Molecular recognition of a NUDIX hydrolase by a minibinder

The target is a NUDIX hydrolase from Hyphomicrobiales, or possibly one domain of it: MAKLKARDQKALTSGTPLRQVAALPFRRRKGGGIEVLVLTSRQTRRFIIPKGWAEGPKTWKWAEREALEEAGILGKIKRKPIGQYRYWKRFKSHFGMVEVDVYPLKVENELDSWPEETQRLRKWLSPEEAALLIDEPQLVSLIRKFAR

The starting binder is a 64-residue miniprotein: MTRYYVMRSPEDAAEVLRIIREKKGDAGLNENIEQWLEASSGQHADEIRDIVARARELVEADDQ

The two are predicted to dock like this:
């Protein structure tokens, strides 16, 4: 009780949502347009993009690192985000809002072995498939806008 | 507005909504609910939507 109350008080004094960074890996399709890479796990069966906490000022570098570690993806990341999306993250006693900055990453290589290989599956989606499968509507909007 | 980014229970959420309505009127209240619901996705979407719905009921009960 006191531990949870103290953490809630700290979150209240921050005055901002928590911040994460994400990579949106993409490639050109045969015949035109783009596809985006998403991750799923066997446990949740949800489709997400590689994301995590930034531990320093060059936020695109942390998104690039998450793409490598979670998805085994190397490529050219853009230093300017295309936008943000928000979600409620479950903590022990509460939900905290997280705002995620999204950085496009043009895929050059997909590694056969990577740190989270056993925990994650990669799946390439068209923008229309992403719109049906991704739960976060703001992320779907970013993907559709980016794909135009 | 610090408490807008933390959600613990319907009662806590209702208190946040009461504060918003007092300061910014019904327009501010509706905007905050929209922001909360736009972030309500994925694994916890139903739980978040339920908390928000119950919080709205608590605030509406104040008008009775």
């Amino acid at each position: 009780m006191a531990k949870l109350k103290a953490r809630d008080q700290k979150a209240l004094t921050s005055g901002t949502p928590l911040r994460q960074v994400a990579a949106l890996p993409f490639r050109r399709r045969k015949g035109g347009g783009i596809e985006v890479l998403v991750l799923t796990s066997r446990q949740t069966r949800r489709f997400i993009i590689p994301k995590g906490w930034a531990e320093g000022p060059k936020t695109w570098k942390w998104a690039e690192r998450e793409a490598l570690e979670e998805a085994g993806i190397l490529g050219k990341i853009k230093r300017k985000p295309i936008g943000q999306y928000r979600y409620w993250k479950r903590f022990k006693s509460h939900f905290g809002m997280v705002e995620v900055d999204v950085y496009p990453l043009k895929v050059e290589n997909e590694l056969d072995s990577w740190p989270e290989e056993t925990q994650r599956l990669r799946k390439w989606l068209s923008p229309e498939e992403a719109a049906l499968l991704i739960d976060e509507p703001q992320l779907v909007s970013l993907i559709r806008k980016f794909a135009r | 507005m610090t408490r807008y980014y933390v959600m613990r229970s319907p009662e806590d959420a209702a208190e946040v909504l009461r504060i918003i309505r007092e300061k910014k009127g019904d327009a501010g209240l509706n905007e905050n609910i929209e922001q909360w619901l736009e972030a309500s996705s994925g694994q916890h979407a139903d739980e978040i939507r339920d908390i928000v719905a119950r919080a709205r009921e608590l605030v509406e009960a104040d008008d009775q």

The site centers on the target's strands, where Trp88, Phe95 and Met97 offer a hydrophobic surface bordered by Arg86, Tyr87, Arg90 and His94. Around it lie the target's Leu12 to Pro17, Arg46, and the acidic pair Asp135 and Glu136. The binder meets this surface with its N-terminal loop, its second and third helices, and the loop joining them.

Every structure and every effect on binding described here comes from computation, and none from experiment. Each step makes one mutation in the binder and compares the result with the parent sequence, the best design up to that point.

The predicted effect of Gln35Glu on binding is detrimental. In the binder's second helix, Gln35 only grazes target Arg86 and Met97. Glutamate might be expected to pair with the arginine, but it forms no salt bridge and keeps just the faint contact with Met97. A charge placed near the interface without a partner may cost more in lost hydration than it returns. The starting design remains the parent.

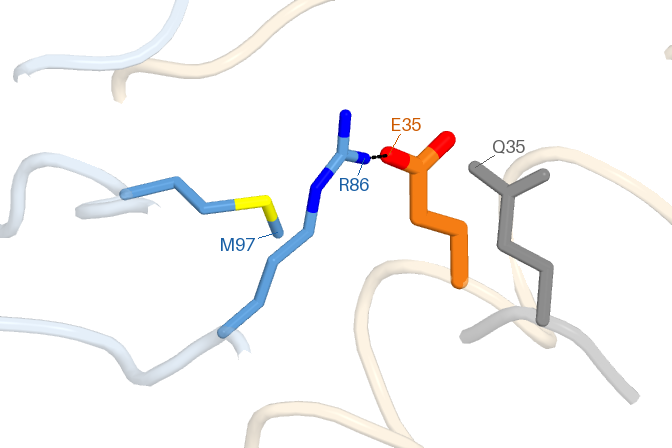
Gln35Glu beside target Arg86 and Met97, with the old side chain in gray, the new one in orange and target residues in blue. Only one of the repeated predictions is pictured each time, with dashes for its possible hydrogen bonds; a bond that most other predictions lack is treated as absent in the text.

The next step is Ala39Ile, and the predicted outcome is a loss of affinity. Ala39, also in the second helix, rests against target Arg86 and Tyr87 and makes a main-chain hydrogen bond with Trp88. Isoleucine extends the packing to Trp88 and Met97, but the hydrogen bond disappears. The helix seems to approach the strand too closely here to accommodate a branched side chain, and alanine stays.

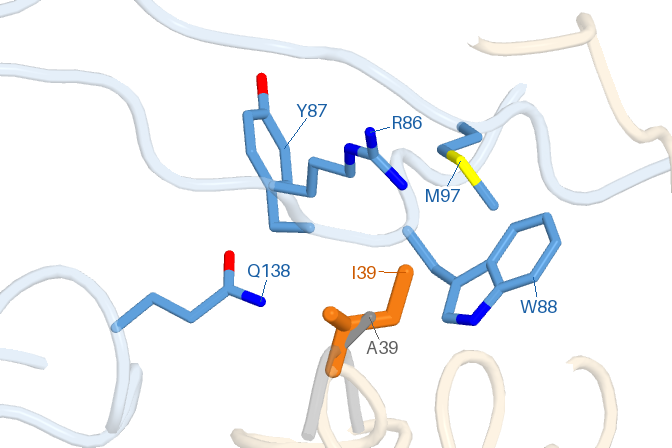
Ala39Ile against target Arg86, Tyr87, Trp88 and Met97.

Swap in His44Gln and the binder is predicted to end up weaker. From the third helix, His44 lies against target Arg90 and Phe95, whereas glutamine reaches only Phe95. Binder Ser41 and Gly42 gain hydrogen bonds to target Glu136 and Asp135, evidently without making up the difference. The flat imidazole probably fits the arginine and the aromatic ring better than a flexible amide does, and it is retained.

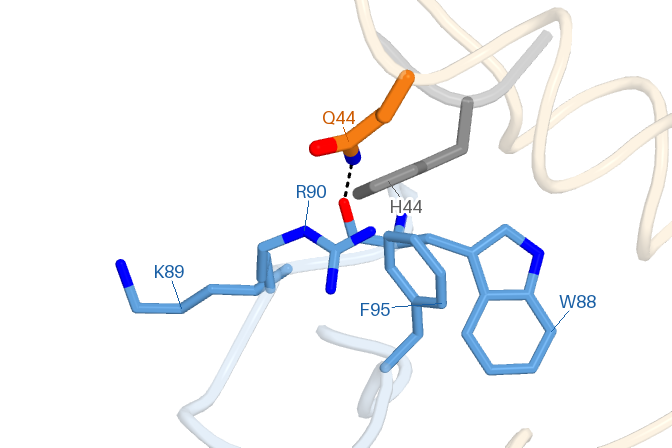
His44Gln near target Arg90 and Phe95.

The Ala39Ser variant should bind less tightly than the parent sequence, by prediction. Serine preserves all of alanine's contacts, and the binder's first two residues even add some with target Ser14 and Leu18, so the contacts do not explain the loss. A hydroxyl may be costly to bury here, and serine favors a helix less than alanine does. The mutation is dropped.

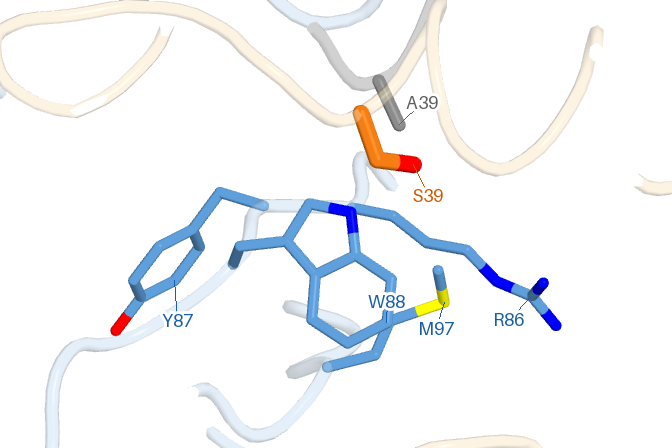
Ala39Ser with target Arg86, Tyr87 and Trp88.

For Ile51Phe, we would expect weaker binding than the parent's. Ile51 is one of several third-helix residues gathered around target Phe95. Although two phenyl rings can pack well together, the new one makes no lasting contact with the target. The rigid ring presumably cannot occupy the space that isoleucine fills, so isoleucine is kept.

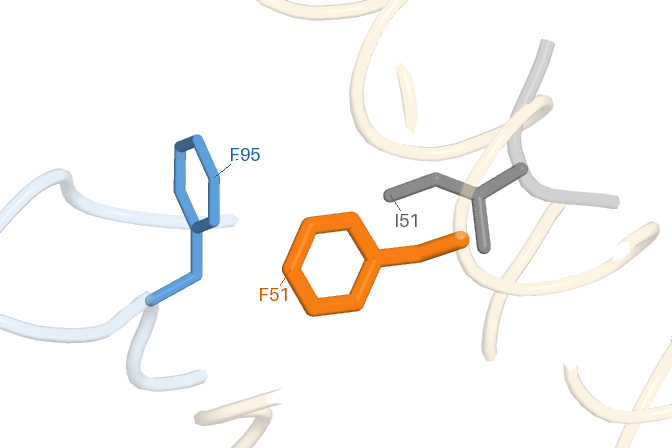
Ile51Phe near target Phe95.

With Gln43Asp, the modelled binder holds the target about as firmly as before. Gln43, in the loop between the second and third helices, leans on target Arg46, and aspartate turns that contact into a salt bridge. Ion pairs at the edge of an interface often yield little, because water already solvates both charges well, and that may be the case here. The parent is unchanged.

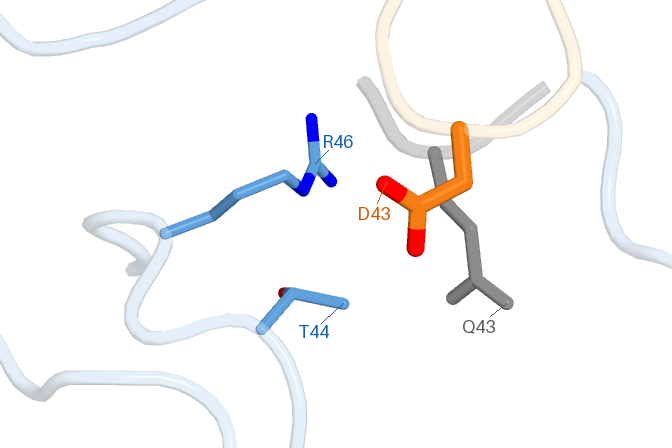
Gln43Asp beside target Arg46.

The computed effect of Gly42Lys is unfavorable. Gly42, in the same loop, barely brushes target Arg46 and Asp135. Lysine packs against Asp135, makes a main-chain hydrogen bond with it and donates another to the backbone of target Leu132, while binder Gln43 bonds to Arg46. However, binder Ile51 comes away from target Phe95. The loop may need glycine's conformational freedom to seat the following helix, and glycine stays.

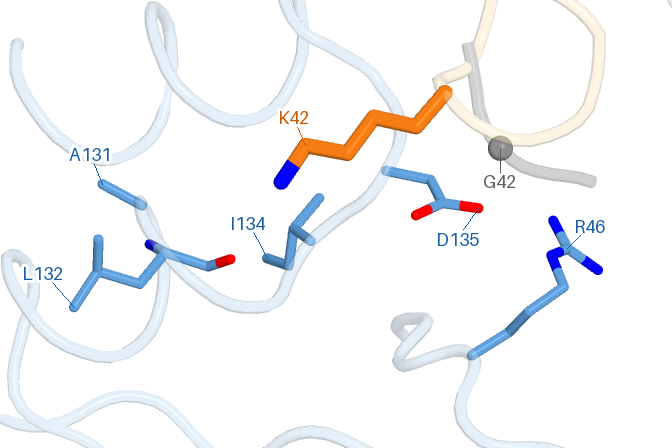
Gly42Lys near target Arg46, Leu132 and Asp135.

The next step is Ser41Phe, and the predicted outcome is a large loss of affinity. Ser41 tucks the connecting loop against target Asp135 and Glu136. With phenylalanine, the binder has no reliably placed pose, so no new contacts can be described. A bulky, nonpolar ring is probably ill suited to this close, acidic spot. The variant is discarded.

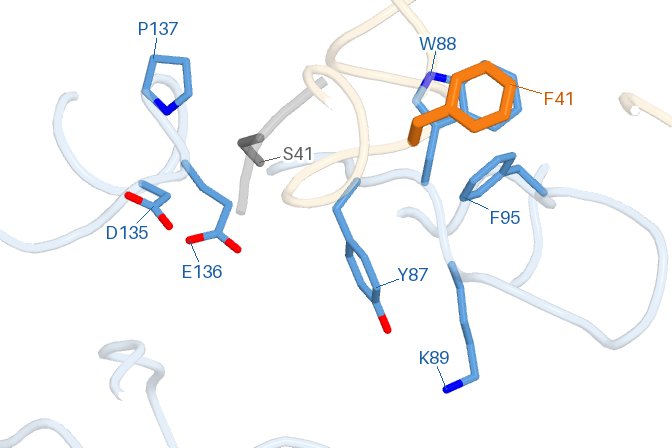
Ser41Phe, laid onto the earlier design's pose, with target Asp135, Glu136 and neighboring residues.

Swap in Asn32Leu and the binder is predicted to end up stronger. Neither side chain at this second-helix position makes steady contact with the target, so the effect appears indirect. Further along the helix, Gln35 gains a hydrogen bond to target Arg86, and Ala39 picks up target Met97 while giving up its main-chain bond with Trp88. Leucine favors helices more than asparagine does, and may stabilize or slightly reseat this one. The Leu32 variant becomes the parent sequence.

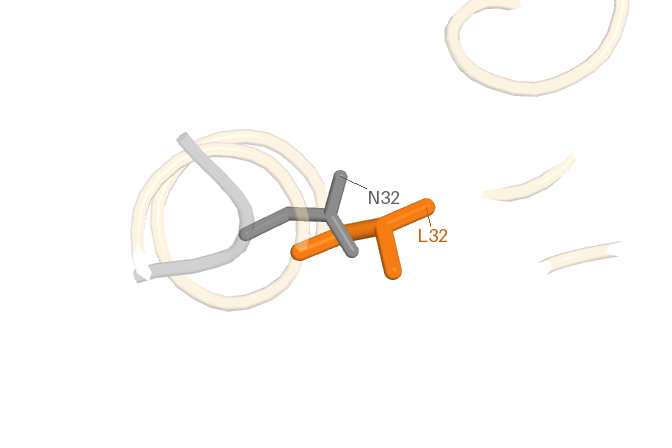
Asn32Leu, with no target residue close enough to be drawn.

The Ile48Val variant is predicted to bind less tightly than this new parent. Both side chains reach from the third helix to target Trp88 and Phe95, but valine is a carbon shorter and probably fills the space less well. The second helix also reverts: Ala39 regains its main-chain bond and leaves target Met97, and Gln35 loses its bond to target Arg86. Isoleucine is retained.

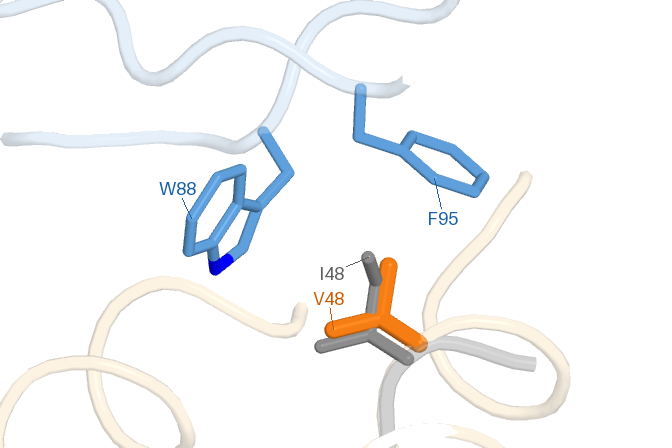
Ile48Val against target Trp88 and Phe95.

For Met7Tyr, we would expect binding to be weaker than the parent's. Met7, in the N-terminal loop, lies on target Trp88 and pairs its main chain with that of Phe95. In the variant the pose shifts, and tyrosine instead meets the target's own Arg7 and Asp8, hydrogen bonding to the latter. Binder Tyr5 loses target Thr16 and Pro17 and its main-chain bond with Met97, while binder Thr2 and Tyr4 find new contacts. The ring seems too large for the original position, and the mutation is not kept.

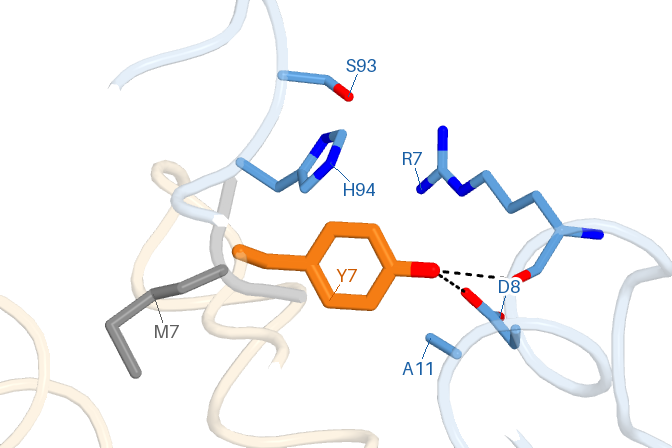
Met7Tyr near target Arg7 and Asp8, with the old binder laid onto the new pose.

With Trp36Ile, the modelled binder holds the target far less firmly. Trp36, in the second helix, packs against target Trp88 and hydrogen bonds to it through the binder's main chain. Isoleucine keeps both interactions, and some contacts appear elsewhere, although binder Gln35 loses its bond to target Arg86. These changes hardly account for so large a loss. The broad indole may bury more surface, or brace the binder's own fold, in a way isoleucine cannot. Tryptophan stays.

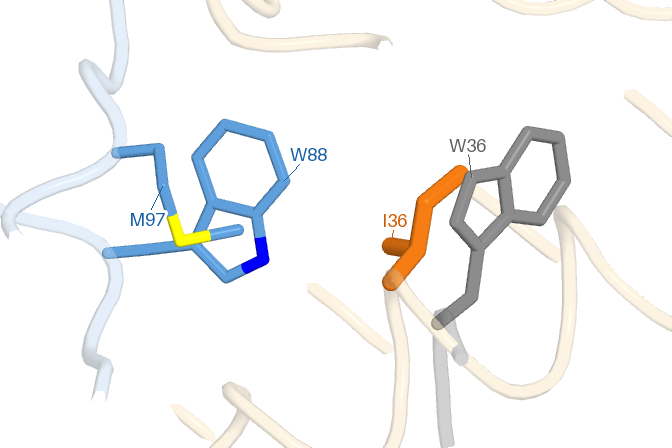
Trp36Ile beside target Trp88 and Met97.

The predicted effect of Tyr5Arg is strongly detrimental. Tyr5, in the N-terminal loop, spans target Gly15, Thr16, Pro17 and Met97, and shares a main-chain hydrogen bond with Met97. Arginine keeps all of this except Thr16 and adds a salt bridge to target Glu99, but it brings positive charge close to target Arg86. Binder Gln35 also loses Arg86, and Ala39 loses Met97. Repulsion and the missing ring plausibly outweigh the new ion pair, and tyrosine is kept.

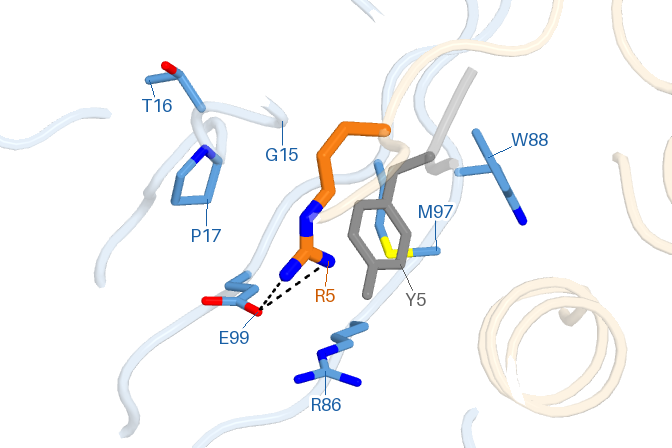
Tyr5Arg among target Gly15, Thr16, Pro17, Arg86, Met97 and Glu99.

The next step is Gly42Val, and the predicted outcome is a large loss of affinity. Valine packs against target Asp135, which glycine only skims. Binder Val16 and Ile19 gain contacts with target Leu12 and Thr13, but the second helix again gives up its links from Gln35 to target Arg86 and from Ala39 to Met97. Since lysine also fares worse, the loop probably needs a backbone shape that glycine adopts easily and branched valine resists. The parent stands.

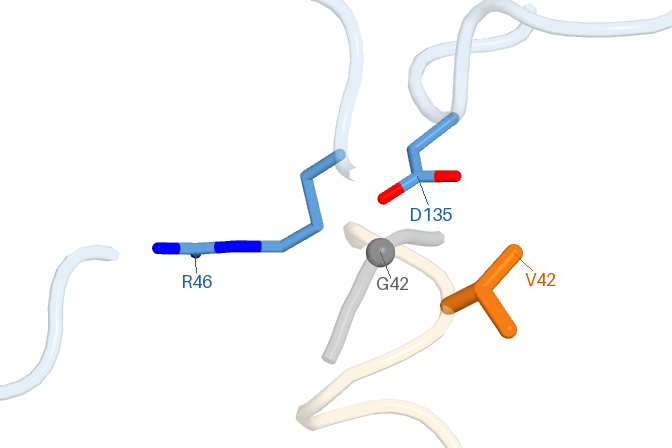
Gly42Val near target Arg46 and Asp135.

Swap in Met7Leu and the binder is predicted to end up stronger. Leucine preserves both the packing on target Trp88 and the main-chain bond with Phe95, while binder Ala39 trades target Met97 for Trp88. Leucine is about as large as methionine but less flexible, so it may fill the same space with less loss of freedom. Taken with the tyrosine result, this suggests a position sized for a medium aliphatic group. Leu7 joins Leu32 in the parent sequence.

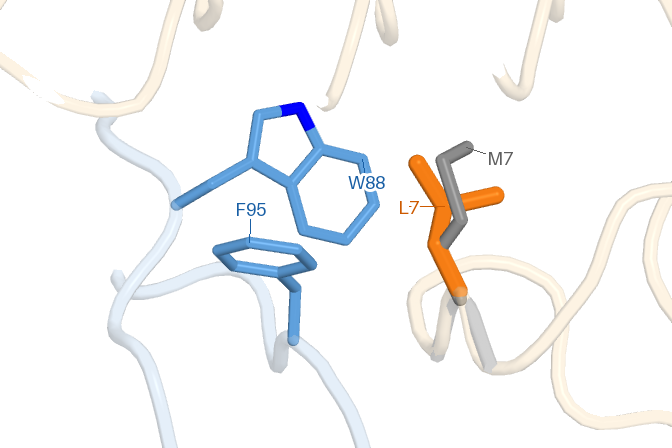
Met7Leu against target Trp88 and Phe95.

The Ser41Ala variant should, according to the prediction, bind less tightly than the updated parent. Alanine still touches target Asp135 but loses Glu136. With both a smaller and a much larger nonpolar replacement faring worse, this acidic spot appears to prefer a small polar side chain, and serine remains.

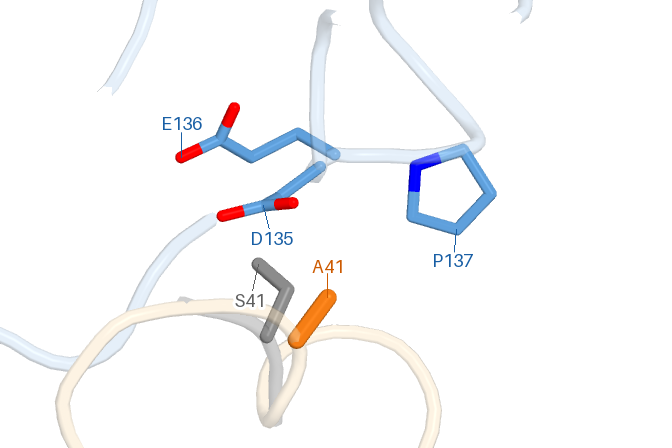
Ser41Ala beside target Asp135 and Glu136.

For Gln43Phe, we would expect binding on par with the parent's. An aromatic ring can stack on an arginine, but this one makes only glancing contact with target Arg46, where glutamine packs against it. Amide, acid and aromatic side chains all perform similarly, which suggests that this loop position contributes little. Glutamine is left in place.

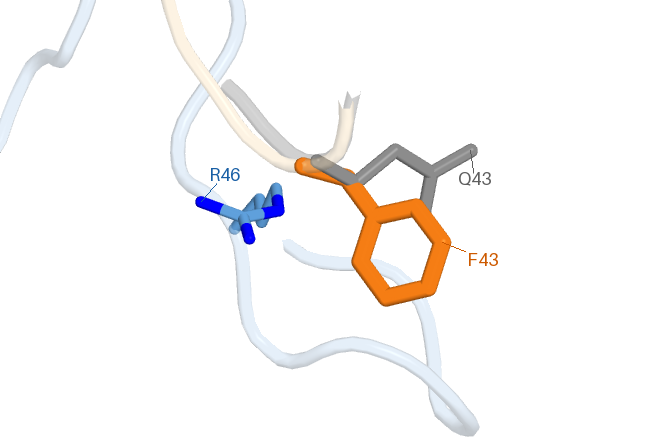
Gln43Phe near target Arg46.

With Ala39Met, the modelled binder holds the target much less firmly. Alanine now sits against target Arg86, Tyr87 and Trp88, and methionine exchanges Tyr87 for Met97. On either side, binder Gln35 loses its bond to target Arg86 and Ser41 loses target Glu136, as though the longer side chain wedges the helix away. Together with isoleucine and serine, this points to a need for a residue both small and nonpolar. Alanine is retained.

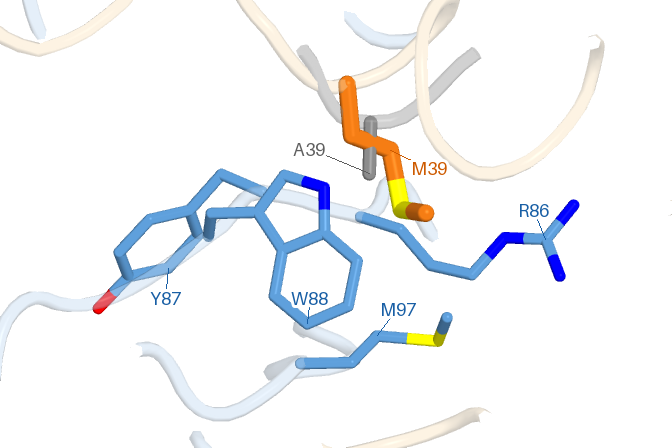
Ala39Met against target Arg86, Tyr87, Trp88 and Met97.

The computed effect of Arg3Val is strongly unfavorable. Arg3, in the N-terminal loop, rests on target Thr13, whereas valine moves to Ala11 and Leu12. Binder Tyr4 takes over Thr13, and binder Val16 and Ile19 meet target Leu12 and Gln9. No salt bridge is lost, and the contacts do not readily explain the size of the effect, though the rearrangement hints that arginine helps position the loop. The mutation is not kept.

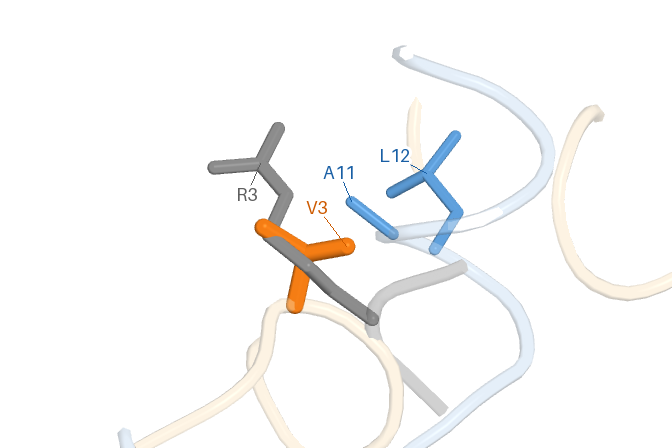
Arg3Val near target Ala11 and Leu12, with the old binder laid onto the new pose.

The best design overall carries Met7Leu and Asn32Leu. It has a confidently modelled interface and is predicted to bind far better than the starting design: MTRYYVLRSPEDAAEVLRIIREKKGDAGLNELIEQWLEASSGQHADEIRDIVARARELVEADDQ

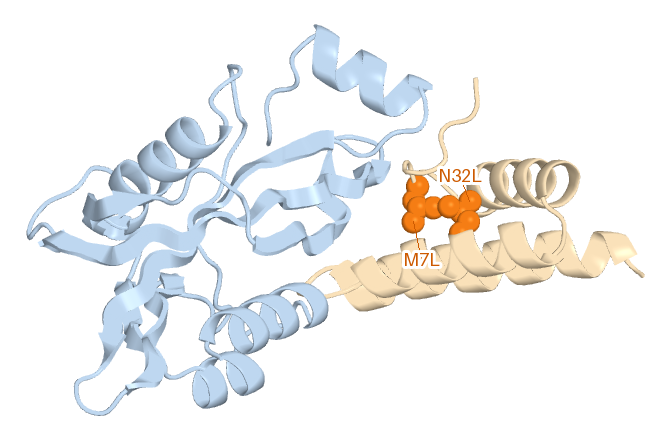
The final complex, with the target in pale blue, the binder in pale orange and the side chains that differ from the start as orange spheres.

The predictions favor a binder that encloses target Trp88 and Phe95 with well-fitted side chains: leucine at position 7, tryptophan at 36, histidine at 44, and isoleucine at 48 and 51. They favor tyrosine at 5, across target Gly15 to Pro17 and Met97, with the main chain of binder residues 5 and 7 paired to the target strand. Arginine is preferred to valine at 3. Binder Glu47 supplies a salt bridge to target Arg90, although no step tests it.

Where the binder comes closest, the predictions favor small residues: alanine at 39, serine at 41 and glycine at 42. Neutral glutamine at 35 suits target Arg86, leucine at 32 helps without steady contact of its own, and position 43 tolerates varied chemistry. They disfavor added bulk at 39, 41 and 42, aromatic rings at 7 and 51, smaller side chains at 36 and 48, and new charges at 5 and 35. On this target, an extra contact or salt bridge is a poor guide to predicted affinity, and preserving the fit around the aromatic center appears to matter more.